The target is a GyrI-like domain-containing protein from Bacillus.

Target sequence: MEIQVVTLQPKKVVGIGWTGPYSELHHIPKLFDELAGREQDIQKRKGTSYICPFHDRKTDFTYYVTVEVEAFDRVPEGMVALDLPAQTYASTTFHGHAKDVQEAYVTVFRWMEEQGYKKDYHALSLEIYHEEDEDINRSEDERKFDLYVPLIK

Starting minibinder sequence: NEAVERMKSVVKDAKEDANDEYIELRLVRLIVEILIEDNTEEIKKLVKQLPDIVKKYKKFFKDYLKDN

Predicted structure:
Amino acid sequence: MEIQVVTLQPKKVVGIGWTGPYSELHHIPKLFDELAGREQDIQKRKGTSYICPFHDRKTDFTYYVTVEVEAFDRVPEGMVALDLPAQTYASTTFHGHAKDVQEAYVTVFRWMEEQGYKKDYHALSLEIYHEEDEDINRSEDERKFDLYVPLIK
Amino acid sequence: NEAVERMKSVVKDAKEDANDEYIELRLVRLIVEILIEDNTEEIKKLVKQLPDIVKKYKKFFKDYLKDN
């Protein structure tokens, strides 16, 4: 697994979010289904990827399933618009069994520690799912996506 | 101490709600994340309240739980 430091430029995203306890992670797959059924309502969509910002905080966990847009013209009912700022990340492509995703994050956190980086707890992490990997991600056990852990030096 | 309060919350969830492997894996990842950030004896003591999880996921914990 090869980890890179990348800086992403600002993005505008529109989609659906969920906040709740870690014991209720089963809601996250439902967000993907809900967005897929309503994504045609989103105007000025840019590209075909799902951009999934999230954060792990002391008492809550928030996950968004979104698409990038050129502008916030009209946000569909029940959706949110987020301005993602320019941000530097430790980034890698995950491809493997869904049960190995959390170990991949541990590997990135260890790598960041070894490099002298810290996680930026004031910024969202990202998971980006690409259209060409849709068949893999529809499977029960296999996932492929890019992960982004925000960092400060 | 914010790291202590984060760890208390995660350990409580792991005791009460870690009956699904995916939930358990995410909680373990959060525990290791906090240990990397703050490796104090108070933090390690909280993690040691989960002996079965520490044993099951030994490769995640490596030497983060060793005494300083």

Every structure here is a model, and whether a mutation strengthens, weakens or preserves binding is computed rather than measured.

The first candidate is built from the starting design with E5L, E33D and K59L, and is predicted to be a much weaker binder. No reliable complex emerges. In the starting design, binder E5 rests against target K58, and binder K59 forms a salt bridge with target E103. Binder E33, on the second helix, pairs with target K119, hydrogen-bonds to Y121 and lies against F109. Leucine cannot form a salt bridge and aspartate has less reach than glutamate, but the loss cannot be assigned to any one mutation. The starting design remains the current lead.

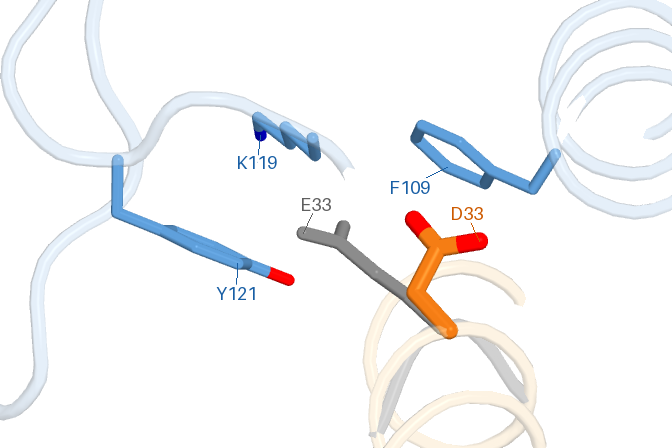
E33D overlaid on the earlier design's pose near target F109, K119 and Y121, with the old side chain gray, the new one orange and target residues blue. In every panel, a dashed line is a polar contact in that particular model; the description keeps to bonds found in a majority of the models.

For the candidate with R6M, L25F and Y64F, predicted affinity falls sharply relative to the current lead. The model finds no dependable placement for it. In the lead, binder R6 touches target Y121, binder L25 sits against target K99 and Q102, and binder Y64, in a loop, meets target R110. The mutations remove a charge, add bulk and delete a hydroxyl, respectively, and their effects cannot be separated.

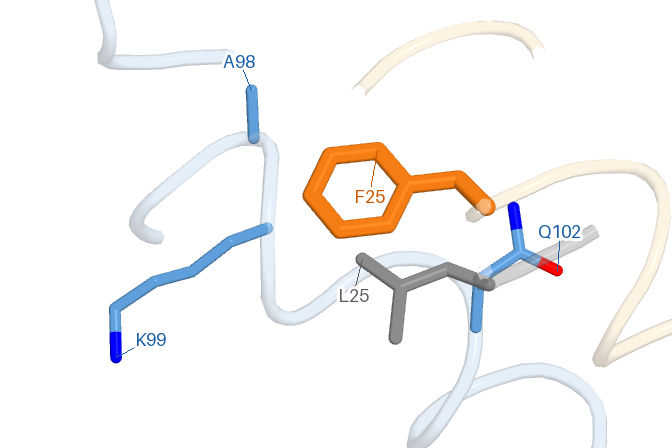
L25F beside target A98, K99 and Q102.

The sequence containing V32R is predicted to bind far more loosely. Binder V32, on the second helix, makes a hydrophobic contact with target V106, and with arginine the binding mode becomes uncertain. A long, charged side chain probably fits poorly against this nonpolar spot, especially with the target's positive R110 one helical turn away.

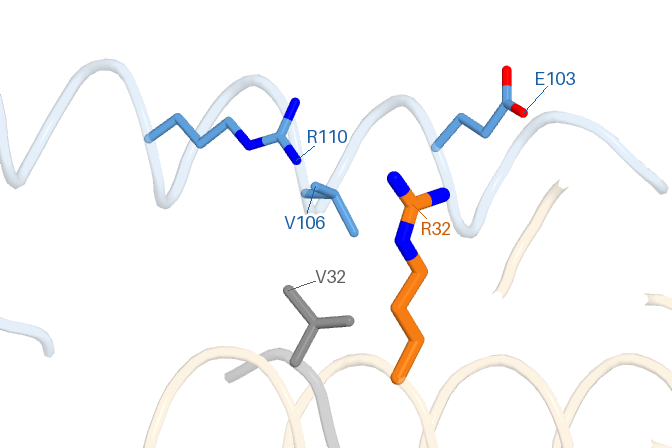
V32R with target E103, V106 and R110.

Swapping in Y22F, R26K and E33D is expected to leave a much weaker binder. No convincing complex forms. In the lead, binder Y22 covers target A98 and K99, while binder R26 lies among target Y22, L25, F61 and Q102 and forms a salt bridge with D56. Lysine keeps the charge but lacks arginine's flat, hydrogen-bonding guanidinium group, and aspartate at binder position 33 again shortens the reach toward target K119. Each mutation looks conservative, yet the combination is not tolerated in the model.

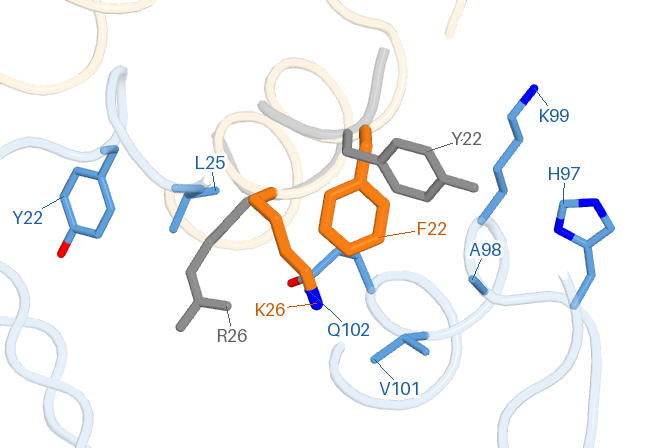
R26K and Y22F overlaid on the earlier design's pose, near target Y22, L25, A98, K99 and Q102.

The D13Q candidate is built from the current lead and is predicted to be the stronger binder. Binder D13, on the first helix, only grazes target Y22. Glutamine also brushes target K58 and T59, and binder I23 gains a contact with target L25. A longer, neutral side chain may settle more easily along this edge of the site, though the new contacts at position 13 are too light to make that certain. D13Q is carried forward in the new lead.

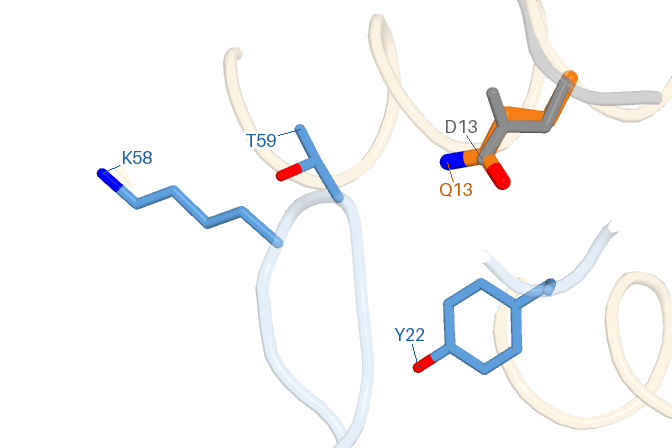
D13Q near target Y22, K58 and T59.

With M7Q, computed affinity drops far below that of the current lead. Binder M7, on the first helix, has no persistent contact with the target, so the interface does not explain why the variant cannot be placed reliably. Methionine may support the binder's own fold in a way that polar glutamine cannot.

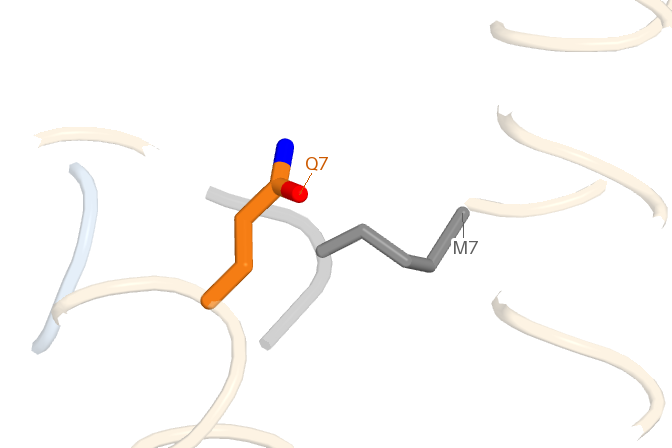
M7Q overlaid on the earlier design's pose, with no target residue close enough to be drawn.

The candidate containing E21A is predicted to bind much more loosely. Binder E21, on the second helix, lies against target K99 and forms a salt bridge with it, whereas alanine makes no lasting contact. This charge pair probably secures one end of the helix.

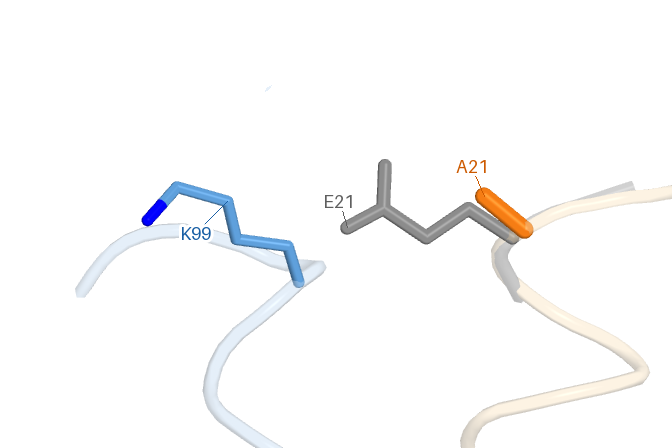
E21A beside target K99.

Introducing R29W, E37Q and Y64L is expected to weaken binding greatly. The resulting complex is poorly defined. In the lead, binder R29 forms a salt bridge with target D56, hydrogen-bonds to Q102 and lies against Y105, V106 and F109. Binder E37 hydrogen-bonds to target Y121, and binder Y64 touches target R110 and hydrogen-bonds to E113. Tryptophan cannot replace the salt bridge and leucine has no hydroxyl, so there are several plausible causes.

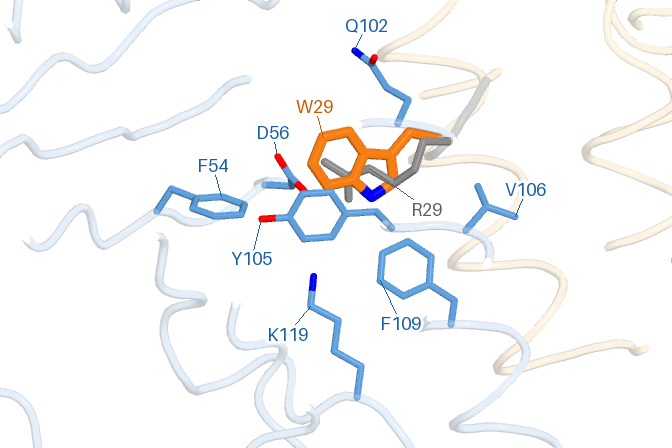
R29W among target F54, D56, Q102, Y105, V106, F109 and K119.

The candidate built from the current lead with R29K, E33D and I36R is predicted to be by far the weaker binder. It has no trustworthy docked position. Lysine at binder position 29 keeps the charge that pairs with target D56 but offers fewer hydrogen bonds. Binder I36 rests on target F109, R110 and E113, where arginine would put a charge in place of a compact hydrophobic group. E33D again appears in a weakened candidate, but only alongside other mutations, so its own cost is unknown.

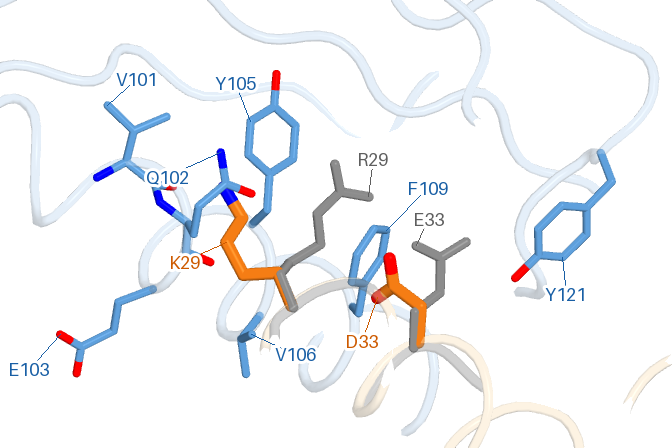
R29K and E33D overlaid on the earlier design's pose, near target Q102, Y105, V106, F109 and Y121.

For R29F, predicted affinity falls steeply. The model no longer settles on a complex. Phenylalanine might seem suited to target Y105, V106 and F109, but it cannot reproduce arginine's polar bonds to target D56 and Q102. This mutation isolates binder position 29 and suggests that hydrophobic packing is not enough there. The earlier tryptophan and lysine candidates are consistent with a need for arginine's particular combination of charge and shape.

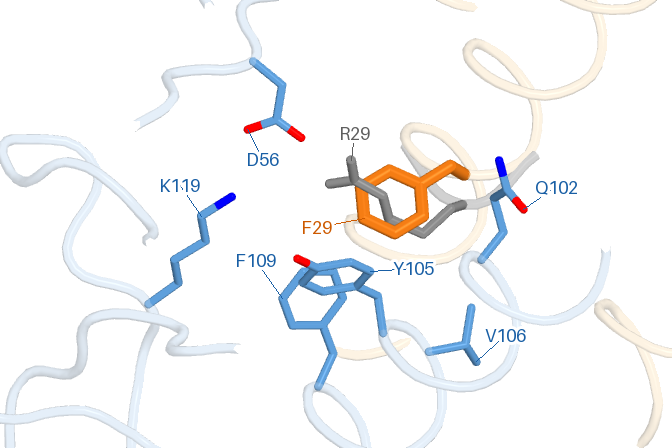
R29F among target D56, Q102, Y105, V106, F109 and K119.

The sequence containing Y22D is modelled as binding more loosely. The ring of binder Y22 covers target A98 and K99, while aspartate only skims target L25. Neighboring binder E21 also loses its packing and salt bridge with target K99, and a new hydrogen bond from binder E37 to the backbone of target K119 evidently does not compensate. The tyrosine probably both supplies contact surface and helps keep E21 aligned with its partner.

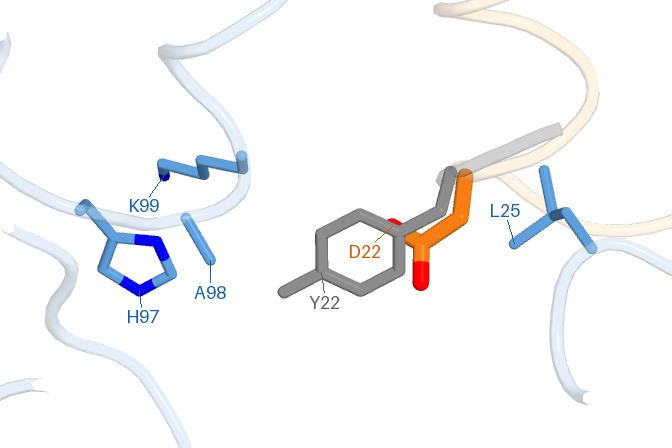
Y22D near target L25, H97, A98 and K99.

Swapping in I36M is predicted to give a weaker binder. Methionine at this binder position meets the same target residues as isoleucine, namely F109, R110 and E113, so the contacts alone do not account for the loss. A flexible, unbranched chain may fit this surface less snugly.

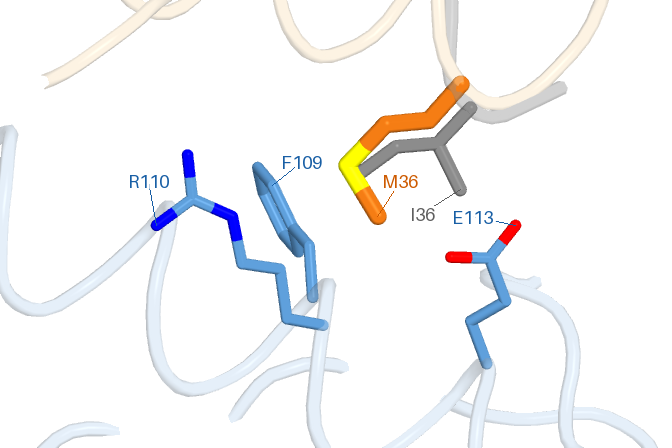
I36M against target F109, R110 and E113.

Built from the current lead, the K59H candidate is predicted to be a much weaker binder. Binder K59, on the fourth helix, lies against target E103 and forms a salt bridge with it, while its backbone hydrogen-bonds to target R110. Histidine keeps no consistent contact, and the binder shifts on the target. Being shorter and mostly uncharged, it probably cannot hold E103, a limitation shared by the leucine tried here earlier.

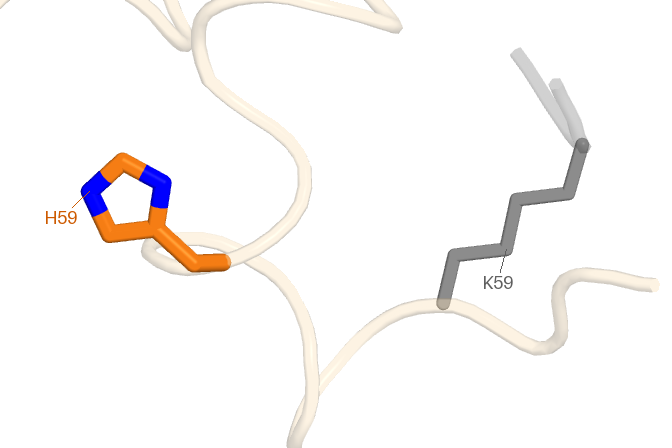
K59H with the old binder overlaid on the new pose, and no target residue close enough to be drawn.

With I36L, computed affinity falls a long way. Leucine is as large and about as hydrophobic as isoleucine, yet the variant has no well-defined position on the target. Together with the methionine result, this suggests that target F109, R110 and E113 select for shape at binder position 36, perhaps for isoleucine's branch close to the backbone.

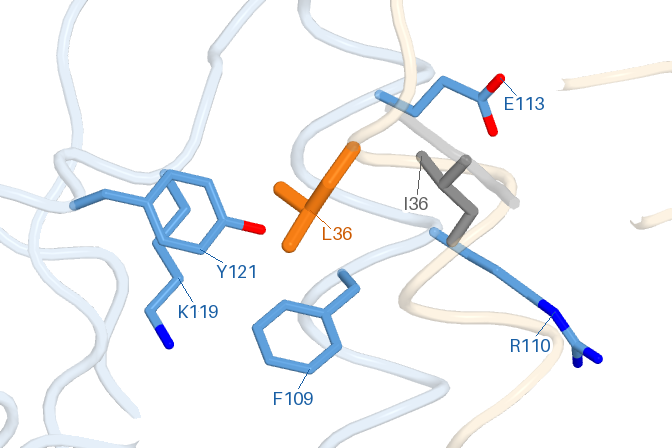
I36L overlaid on the earlier design's pose, near target F109, R110, E113, K119 and Y121.

The candidate containing E2R, I23T and F60A is predicted to bind more loosely. Binder position 2 loses a marginal contact with target K58, and threonine at binder position 23 keeps target S23 but loses L25. Alanine at binder position 60 retains the backbone hydrogen bond to target R110 but gives up the ring's packing on E103 and V106. Binder K59 also stops packing against target E103. Reduced hydrophobic contact is a reasonable explanation, though it cannot be traced to one site.

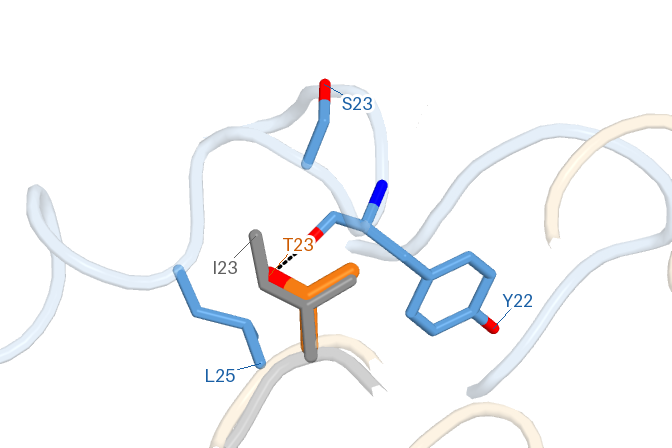
I23T near target Y22, S23 and L25.

Introducing S9I, L25F and F61Y is expected to leave a far weaker binder. Its placement on the target is unresolved. In the lead, binder S9 hydrogen-bonds to the backbone of target K58, binder L25 fits against target K99 and Q102, and binder F61 only brushes target R110. Each mutation adds bulk, so crowding is possible. Both candidates carrying L25F fare badly, which casts suspicion on it without isolating it.

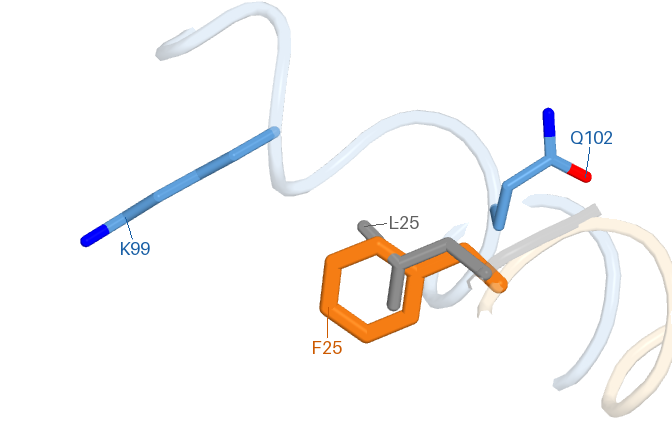
L25F beside target K99 and Q102.

The candidate built from the current lead with S9A, K12E and I23V is predicted to be the stronger binder. Binder A9 trades serine's hydrogen bond for packing against target K58, and binder Q13 now hydrogen-bonds to that residue's backbone instead. Binder V23 keeps target S23 and L25 and adds Y22, while binder position 12 stays clear of the target. The backbone hydrogen bonds from binder K59 and F60 to target R110 disappear, so they seem dispensable. Smaller nonpolar side chains may let the binder sit closer to the target loops, but no mutation can be credited alone. All three are carried forward in the new lead.

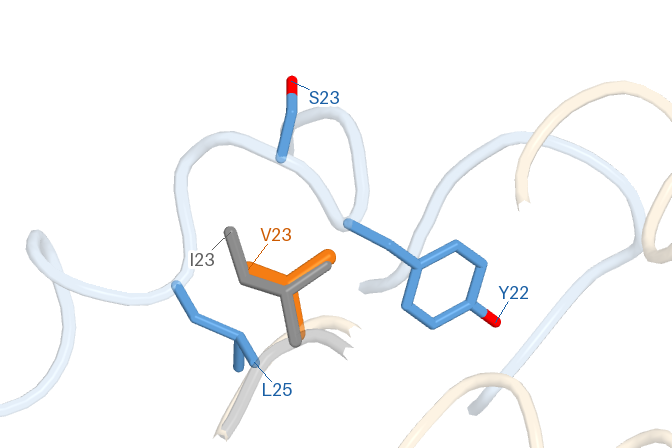
I23V near target Y22, S23 and L25.

For the candidate with L25D, R29W and L30N, predicted affinity falls far below that of the current lead. No credible complex is found. Binder L25 packs against target K99 and Q102, and binder L30 against target Y22 and D56, and both become short and polar. Tryptophan again removes the arginine that links target D56 and Q102. The R29F result suggests that losing this arginine could be enough, leaving the cost of the other mutations unknown.

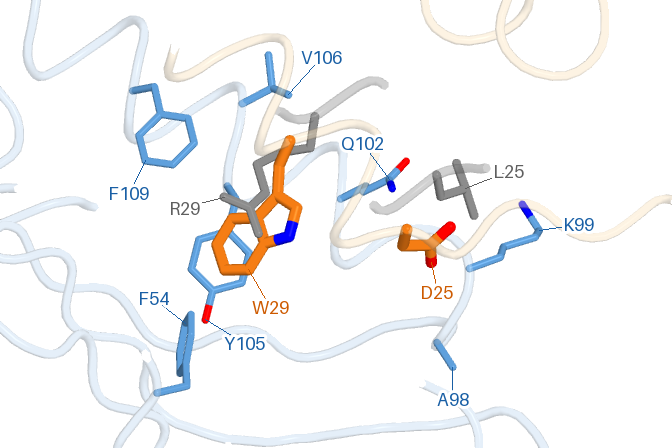
R29W and L25D among target F54, A98, K99, Q102, Y105, V106 and F109.

The best design overall carries S9A, K12E, D13Q and I23V. It is predicted to bind far better than the starting design, and its interface is modelled with confidence.

Final sequence: NEAVERMKAVVEQAKEDANDEYVELRLVRLIVEILIEDNTEEIKKLVKQLPDIVKKYKKFFKDYLKDN

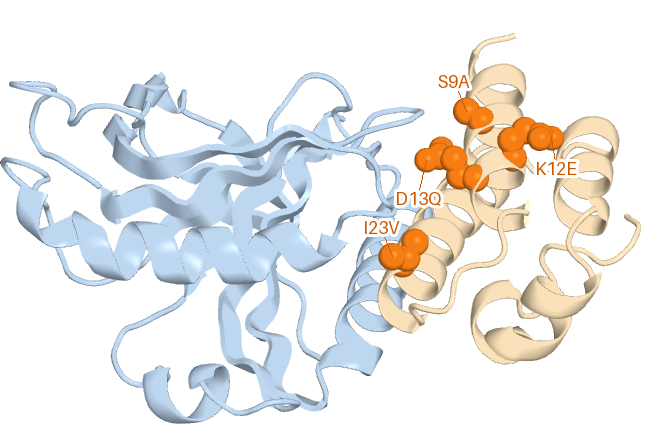
The whole final complex, with the target pale blue, the binder pale orange and side chains that differ from the start shown as orange spheres.

The predictions favor a binder whose second helix carries the interface with a mix of charge pairs and closely fitted hydrophobic groups. Single mutations support arginine at binder position 29 for target D56 and Q102, glutamate at 21 for target K99, and tyrosine at 22 over target A98 and K99. They also support valine at 32 against target V106, isoleucine at 36 against target F109, R110 and E113, and lysine at 59, on the fourth helix, for target E103. Binder L25, R26, L30, E33, E37 and F60 also contact the target and look worth keeping, though they were changed only in combinations.

The predicted gains lie beside the target loops around Y22 and K58. Glutamine is favored over aspartate at binder position 13, and alanine at 9 with valine at 23 is favored as part of a set that includes glutamate at 12. The predictions argue against removing the salt bridges made by binder E21, R29 and K59, placing arginine against target V106 at position 32, or treating similar hydrophobic residues as interchangeable at 36. They also favor keeping binder M7, even though it makes no lasting contact with the target.